The starting design was an antibody Fv directed at Immunity protein 22 from Bacillaceae. It sat with its first and third heavy-chain loops against a patch of target strands and neighbouring loops, with the light chain along one edge. The structures and binding outcomes described here were all computed, not measured.

Target sequence: MEKQGMVSIWLGNIKTQNQLEKYVNLTYDEDGESIPSKFFVDFSIDMDETDEDFIEKAVLEEKSDNISALLEGCSYEEIILPKIRGYVNVNKLYNAVILIYNFEYEDLVNSFEDFDYITSTSYLQ

Starting design: VH: QITLKESGPTLVKPTQTLTLTCTFSGFSLRWSNVKFSWIRQPPGKALEWLALIDSDDNVSNNPSLKSRLTVTKDTSKNQVVLTMTNMDPVDTATYYCARNLGFYILAYWGQGTLVTVSS VL: DIQMTQSPSSLSTSVGDRVTITCRASQGINNRLAWYQQKPGKAPKLLIYEASNLESGVASRFSGSGSGTDFTFTISSLQPEDVATYFCQQGYSSPFTFGQGTKLEIK

A model of the two together, with the target as the first chain:
């Protein structure tokens, strides 16, 4: 659901940044209406509860099981990392990250193919 | 820690071209939807938004200055570059770079650099 | 371009007082409005975005409200460290114009 001050976090594996963008980015029909991406469909995300300007995503060159390395340089990293380090147990190697700001995922789908929903947290102090 | 710092000349003569560099650290350009803005502020006056560059290098310029502005990124140097042609004394201002949250929201600012345009 | 008109242009008041600053857009901007604080010699600091959302690390005495064309920024109880100039900014359409600023001082 749309929720100011919350960020929802997914980790996964995908080969390239372009493939991640194709997986996540909305497209538009001939009338300019947005079409949900495969990511939105896979995790049953209602795109009307999100703002695409608040989606950040990245692919690392190497897989990591270190949440600090995975989230390095995301917006509000200095607030998000301390909040999740104590309870997020990254027990796999990942190379891809998706964050949706101002959105709290209701945990309908924990995992789909190569992506896992990890947590939602406040990026507010 | 995300930081931004503006650098370039502090004095420019009328008609010259200004080039300002914003050097950032604490993150890489691998993140999609990372946007940078340039803003200026004449001494004692309001802030004026100049331009935005997105992660795909698409640039949105202030229409009143569009013919004078060029914004580029140099990913190998962690830099965003503003070029402004045909400088005039009215362009005297402190110039800021910023990293956006979403589209318009200026969440991280550089310290600014004062550029004086005079003969 | 969307013009942003702030009122008042300056304000002098006492510690503990409630401060109200208004910002009016020349056309509807939904809730796409941010407020910034700027202290002398410093860069602006984001306080509020999307009209009412408090930025991280910002004290709870700051608040914002409004939608459409009329927006309000409030400091519930003025503190000495709140002496600054305050700017609104619309984010509805490029160029993302700022108000002219409100200079806040303590008596």

Binder residues carry the prefix H: or L: for the heavy or light chain, and target residues carry none. Numbering is sequential along each chain and follows no antibody scheme.

In CDR-H1, H:Trp31 lay among Glu56 to Ala58, Leu71 to Cys74, Val97 and Leu99, flanked by hydrogen bonds from H:Arg30, H:Ser32 and H:Asn33. CDR-H3 rested against Asp53, Phe54 and Tyr76, and its H:Arg99 formed a salt bridge with Glu56. In the light chain, L:Arg32 paired with Asp51 and Asp53, while CDR-L2 reached Gln4, Tyr76 and Leu124. Each mutant was built on and compared with the template, meaning the best design up to that point.

## Mutant 1: H:Gly102

With H:p.Gly102Glu, the binder was predicted to bind the target worse. The glycine, in CDR-H3, had only grazed Asp53 and Phe54. The mutant could not be placed reliably on the target, so its contacts were unknown, but a carboxylate brought close to Asp53 may have been repelled.

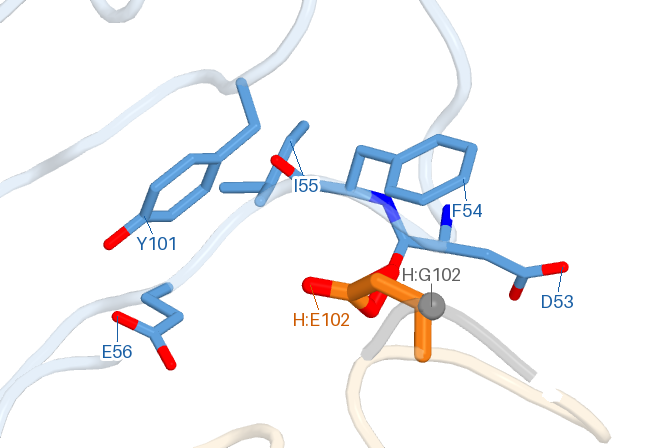
H:p.Gly102Glu near Asp53, Phe54 and Glu56, with the old side chain in gray, the new one in orange and target residues in blue. These views use one predicted model apiece and draw its polar contacts as dashes; the text goes by what most predictions agree on, which may be fewer bonds.

## Mutant 2: H:Arg30

Under H:p.Arg30Ser, the modelled interface became weaker. The arginine had lain along Ala58 and Leu60 and hydrogen-bonded to the backbone of Leu70 and Glu72. No dependable structure emerged for the mutant, although serine was presumably too short to span both surfaces.

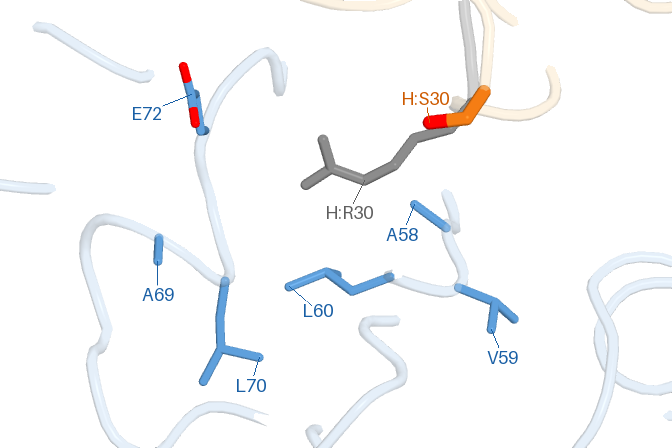
H:p.Arg30Ser beside Ala58, Leu60, Leu70 and Glu72.

## Mutant 3: H:Ser32

The predicted affinity of the H:p.Ser32Leu mutant came out behind that of the template. The serine had fitted closely against Lys57, hydrogen-bonding to its backbone and side chain. The mutant's position was uncertain, but leucine has no polar side-chain group, and its branched bulk may have hindered the close approach of the two backbones.

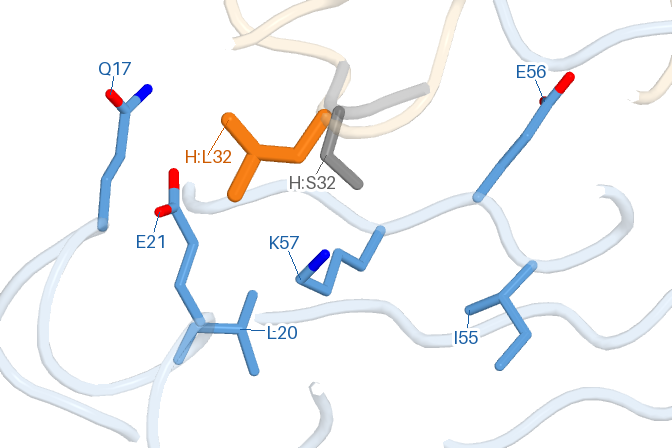
H:p.Ser32Leu with Ile55, Glu56, Lys57 and Glu21.

## Mutant 4: H:Tyr108

Introduced into the template, H:p.Tyr108His produced a computed loss in binding. The tyrosine, at the end of CDR-H3, had hydrogen-bonded to the backbone of Tyr76. Histidine can make such bonds but has a shorter reach, a plausible explanation that could not be checked without a trustworthy model of the complex.

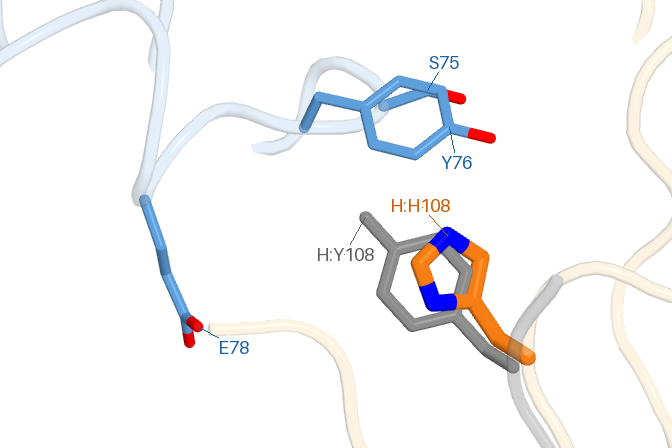
H:p.Tyr108His near Ser75, Tyr76 and Glu78.

## Mutant 5: H:Trp31, H:Ala107 and L:Arg32

Carrying H:p.Trp31Gly, H:p.Ala107Gly and L:p.Arg32Lys, the binder was predicted to be severely impaired. H:Trp31 had filled a broad, partly hydrophobic site, H:Ala107 had merely brushed Tyr76, and L:Arg32 had paired with Asp51 and Asp53. Since lysine kept the positive charge, removal of the indole ring seemed the likeliest cause. The mutations were not separated, however, and the mutant had no well-defined placement. The starting design remained the template.

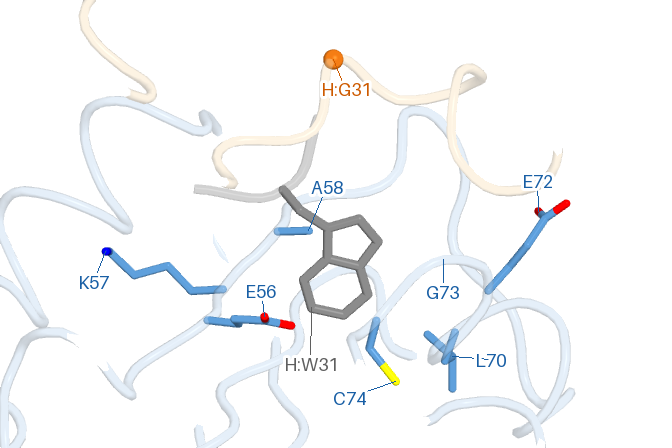
H:p.Trp31Gly among Glu56 to Ala58 and Glu72 to Cys74, with the mutant laid onto the earlier design's pose.

## Mutant 6: H:Gly102

The H:p.Gly102Ile mutant was predicted to bind far more strongly than the template. Where glycine had scarcely met the target, isoleucine nestled against Phe54, Glu56, Ser75, Tyr76 and Tyr101, and its backbone hydrogen-bonded to Ser75. The binder also shifted: H:Asn33 gained bonds to Glu56 and the Gly73 backbone, while H:Phe27 left Gly73 and H:Ser32 released the Lys57 side chain.

Set beside the glutamate result, this suggested that the position had room for a side chain, but that its aromatic lining and nearby acids favored a hydrophobic one. This mutant became the template.

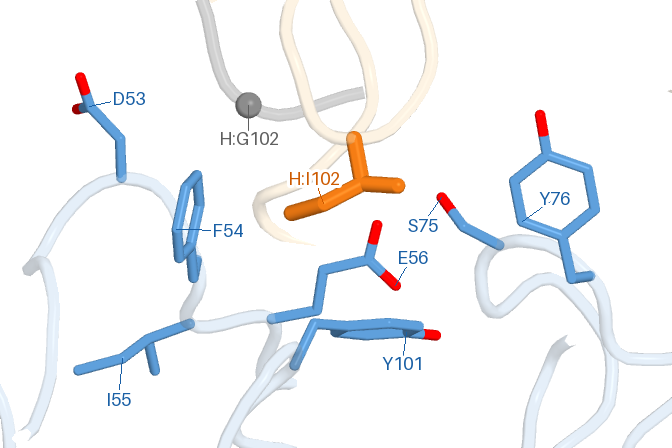
H:p.Gly102Ile among Phe54, Glu56, Ser75, Tyr76 and Tyr101.

## Mutant 7: H:Ser32

Once H:p.Ser32Asn was made, the binder was expected to bind better. Asparagine preserved the bonds to the Lys57 backbone, added one to the Ile55 backbone, and rested against Glu56 and Lys57. Asparagine is close to leucine in size, so their opposite outcomes, albeit on different templates, pointed to the amide's ability to pair with exposed strand backbone. The mutation was carried forward.

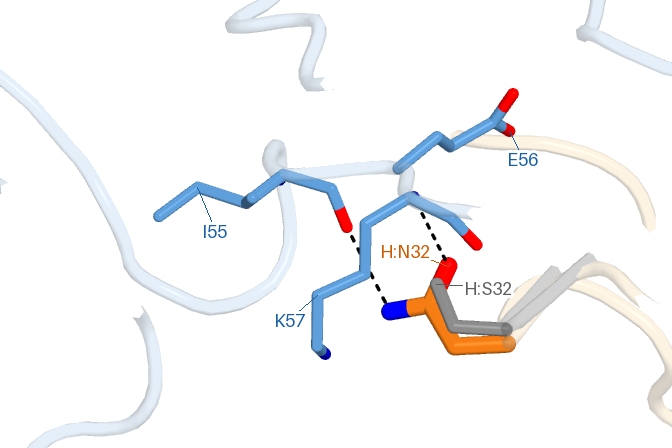
H:p.Ser32Asn alongside Ile55, Glu56 and Lys57.

## Mutant 8: H:Ile105

Under H:p.Ile105Glu, the computed interface weakened. In the template, this CDR-H3 isoleucine leaned on Tyr76. Glutamate hydrogen-bonded to that tyrosine instead, and H:Phe103 came into contact with it, but L:Glu55 lost both its bond and its packing there. The new bond may simply have replaced an old one, at the added cost of partly burying a charge. The template was retained.

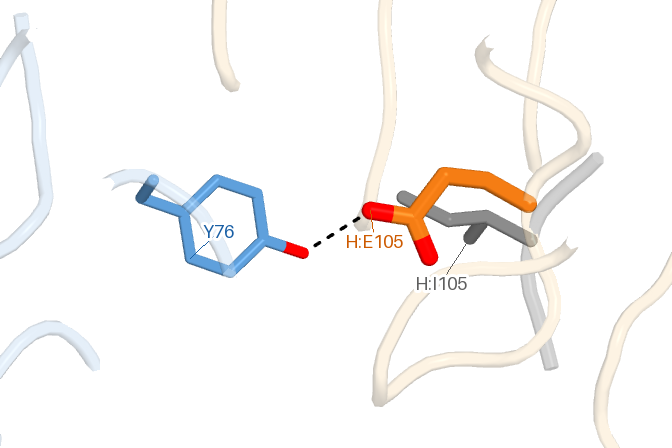
H:p.Ile105Glu next to Tyr76.

## Mutant 9: H:Trp31, H:Phe103 and L:Arg32

The predicted affinity of the mutant combining H:p.Trp31Tyr, H:p.Phe103Val and L:p.Arg32Val fell far behind the template's. Tyrosine occupied most of the tryptophan site but bonded to the backbone of Leu70 instead of Glu72. H:Val103 kept Phe54 and met Asp53, yet gave up Tyr101, Asn102 and Tyr123. L:Val32 lost the contact with Phe54 that the arginine had made in the template.

Nearby, H:Ile102 lost its bond to Ser75, and a new salt bridge from H:Arg30 to Glu72 evidently did not compensate. Smaller side chains probably loosened the fit, although no single mutation could be blamed.

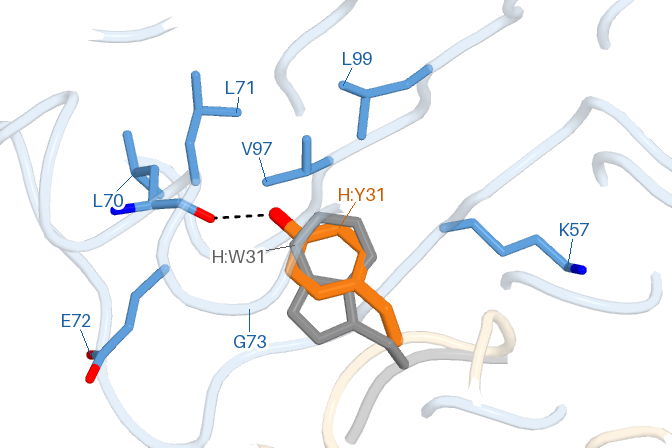
H:p.Trp31Tyr with Lys57, Leu70 to Gly73, Val97 and Leu99.

## Mutant 10: H:Asn33

Placed in the template, H:p.Asn33Ser produced essentially no net change in predicted binding. Serine maintained the hydrogen bond and packing with Glu56 but dropped the bond to the Gly73 backbone, which therefore appeared dispensable. In CDR-H3, H:Leu101 gained contact with Ser75 and Tyr76 as H:Ile102 withdrew from Tyr76. The template stayed as it was.

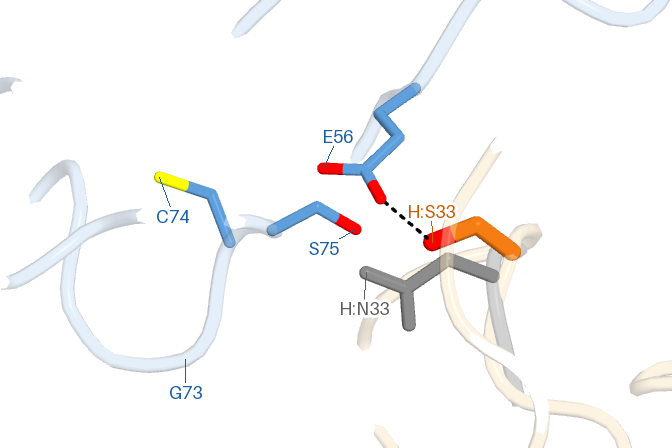
H:p.Asn33Ser near Glu56 and Gly73 to Ser75.

## Mutant 11: H:Asn33, H:Ser55 and H:Ile105

Carrying H:p.Asn33Ser, H:p.Ser55Arg and H:p.Ile105Glu, the binder was improved in modelled binding. H:Ser55, in CDR-H2, had made no lasting contact, whereas arginine reached along Gln17 and formed a salt bridge with Glu21. Its charge may also have eased the repulsion between Glu21 and the adjacent H:Asp56. H:Ser33 again held Glu56, and H:Glu105 again took Tyr76 from L:Glu55, while L:Glu50 lost a bond to Asn102.

On the same template, the other two mutations had individually been neutral and unfavorable. The arginine was thus the probable source of the gain, although it was never examined alone. All three mutations passed into the new template.

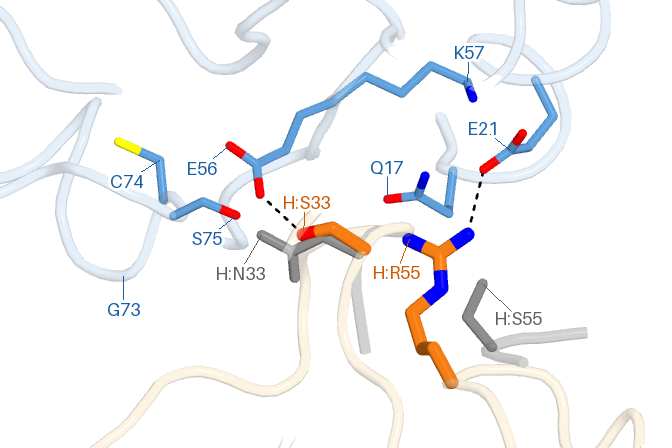
H:p.Asn33Ser and H:p.Ser55Arg with Gln17, Glu21, Glu56 and Gly73.

## Mutant 12: H:Phe103

The H:p.Phe103Leu mutant was predicted to bind about as well as the template. Leucine still touched Phe54, Tyr76 and Tyr123, though no longer Tyr101 or Asn102. Covering the former group with a sizeable hydrophobic side chain seemed sufficient, even without an aromatic ring. The template kept its phenylalanine.

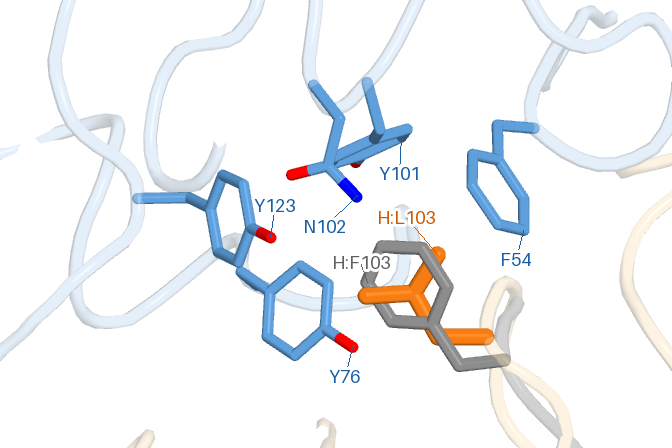
H:p.Phe103Leu among Phe54, Tyr76, Tyr101, Asn102 and Tyr123.

## Mutant 13: L:Leu54

With L:p.Leu54Asp, the binder was expected to bind about equally well. Both side chains at this CDR-L2 position only skimmed the terminal Gln125, and a hydrogen bond to that residue passed from L:Glu55 to L:Ser56. The position was apparently too peripheral for a marked change in chemistry to matter, and the mutation was not kept.

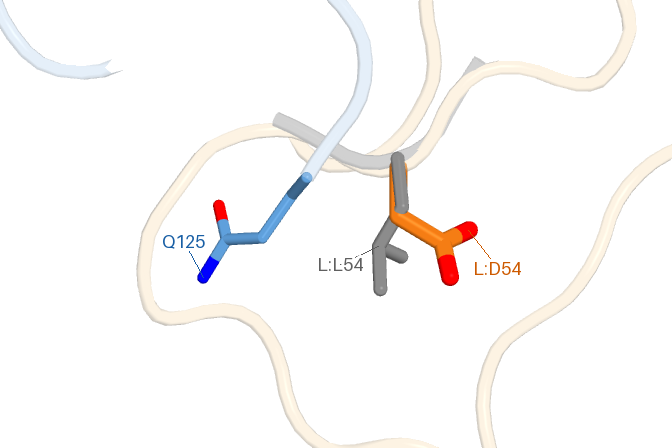
L:p.Leu54Asp beside Gln125.

## Mutant 14: H:Arg30, H:Trp31 and H:Leu101

Under H:p.Arg30Ser, H:p.Trp31Arg and H:p.Leu101Thr, the predicted interface became much weaker. H:Ser30 made only glancing contact. H:Arg31 took over much of the former role of H:Arg30, touching Leu60 and bonding to the backbone of Ala69, Leu70 and Glu72, and it also formed a salt bridge with Glu72. This left the tryptophan site over Val97 and Leu99 behind, and H:Asn32 lost its bond to Ile55 and its backbone pairing with Lys57. H:Thr101 touched Tyr76 where leucine had touched Ser75.

The rearrangement of CDR-H1 probably explained much of the loss, but each mutation's share was unresolved.

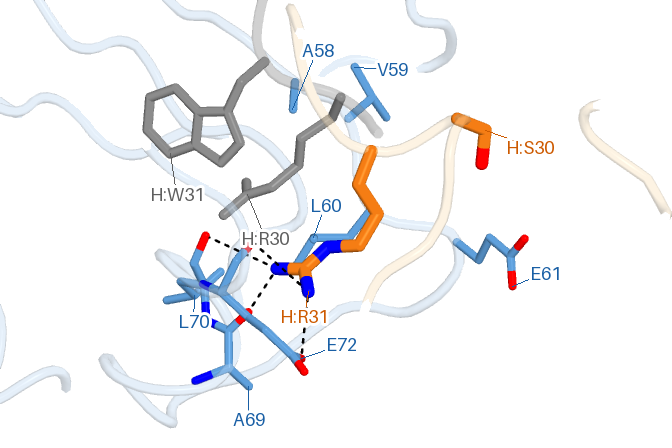
H:p.Trp31Arg and H:p.Arg30Ser near Ala58 to Glu61, Ala69, Leu70 and Glu72, with the old binder laid onto the new pose.

## Mutant 15: H:Arg30, H:Arg55 and H:Arg99

With H:p.Arg30Gln, H:p.Arg55Trp and H:p.Arg99Lys, computed affinity came out behind the template's. Glutamine lay against Ala58 and Val59 without the arginine's bonds to the backbone of Ala69, Leu70 and Glu72. Tryptophan touched Gln17 and Glu21 but could form no salt bridge. H:Arg99 had by now only brushed Gly73, and lysine found no stable partner.

The polar contacts lost at H:30 and H:55 plausibly outweighed new hydrogen bonds from L:Glu50, though the effects were not isolated. The template was unchanged.

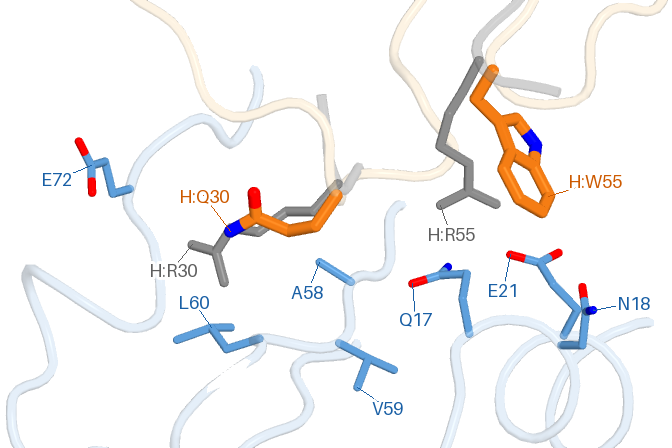
H:p.Arg30Gln and H:p.Arg55Trp with Gln17, Glu21, Ala58 to Leu60 and Glu72.

## The resulting design

The best design overall was mutant 11, predicted to bind far better than the start, with a confidently modelled interface. It carried H:p.Ser32Asn, H:p.Asn33Ser, H:p.Ser55Arg, H:p.Gly102Ile and H:p.Ile105Glu, with the light chain unaltered.

Final design: VH: QITLKESGPTLVKPTQTLTLTCTFSGFSLRWNSVKFSWIRQPPGKALEWLALIDRDDNVSNNPSLKSRLTVTKDTSKNQVVLTMTNMDPVDTATYYCARNLIFYELAYWGQGTLVTVSS VL: DIQMTQSPSSLSTSVGDRVTITCRASQGINNRLAWYQQKPGKAPKLLIYEASNLESGVASRFSGSGSGTDFTFTISSLQPEDVATYFCQQGYSSPFTFGQGTKLEIK

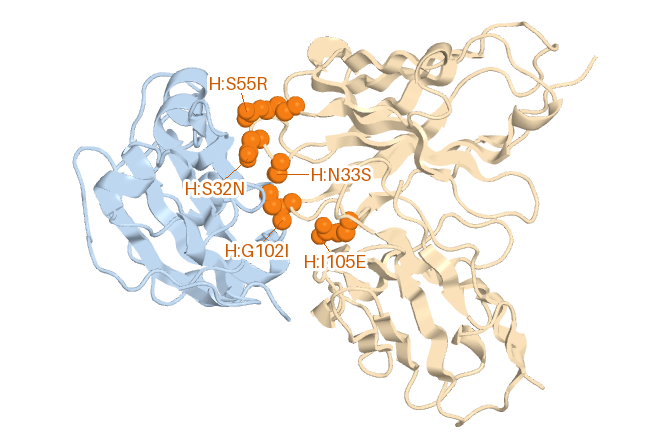
The whole final complex, with the target in pale blue, the binder in pale orange and side chains that differ from the start as orange spheres.

The predictions favored two hydrophobic anchors. One was tryptophan at H:31, seated against Leu71, Val97 and Leu99. The other was isoleucine at H:102, among Phe54, Tyr76 and Tyr101, supported by phenylalanine or leucine at H:103. Around them, the models preferred polar side chains matched to their partners: arginine at H:30 and asparagine at H:32 for exposed target backbone, serine or asparagine at H:33 for Glu56, and probably arginine at H:55 for Glu21. Tyrosine was preferred to histidine at H:108.

The predictions argued against glutamate at H:102, leucine at H:32 and a shortened side chain at H:30. Glutamate at H:105 was unfavorable alone, so its presence in the best design was no reason to copy it. Every mutant that replaced H:Trp31 was predicted to bind far worse, and although each carried other mutations too, keeping the tryptophan was the safest course.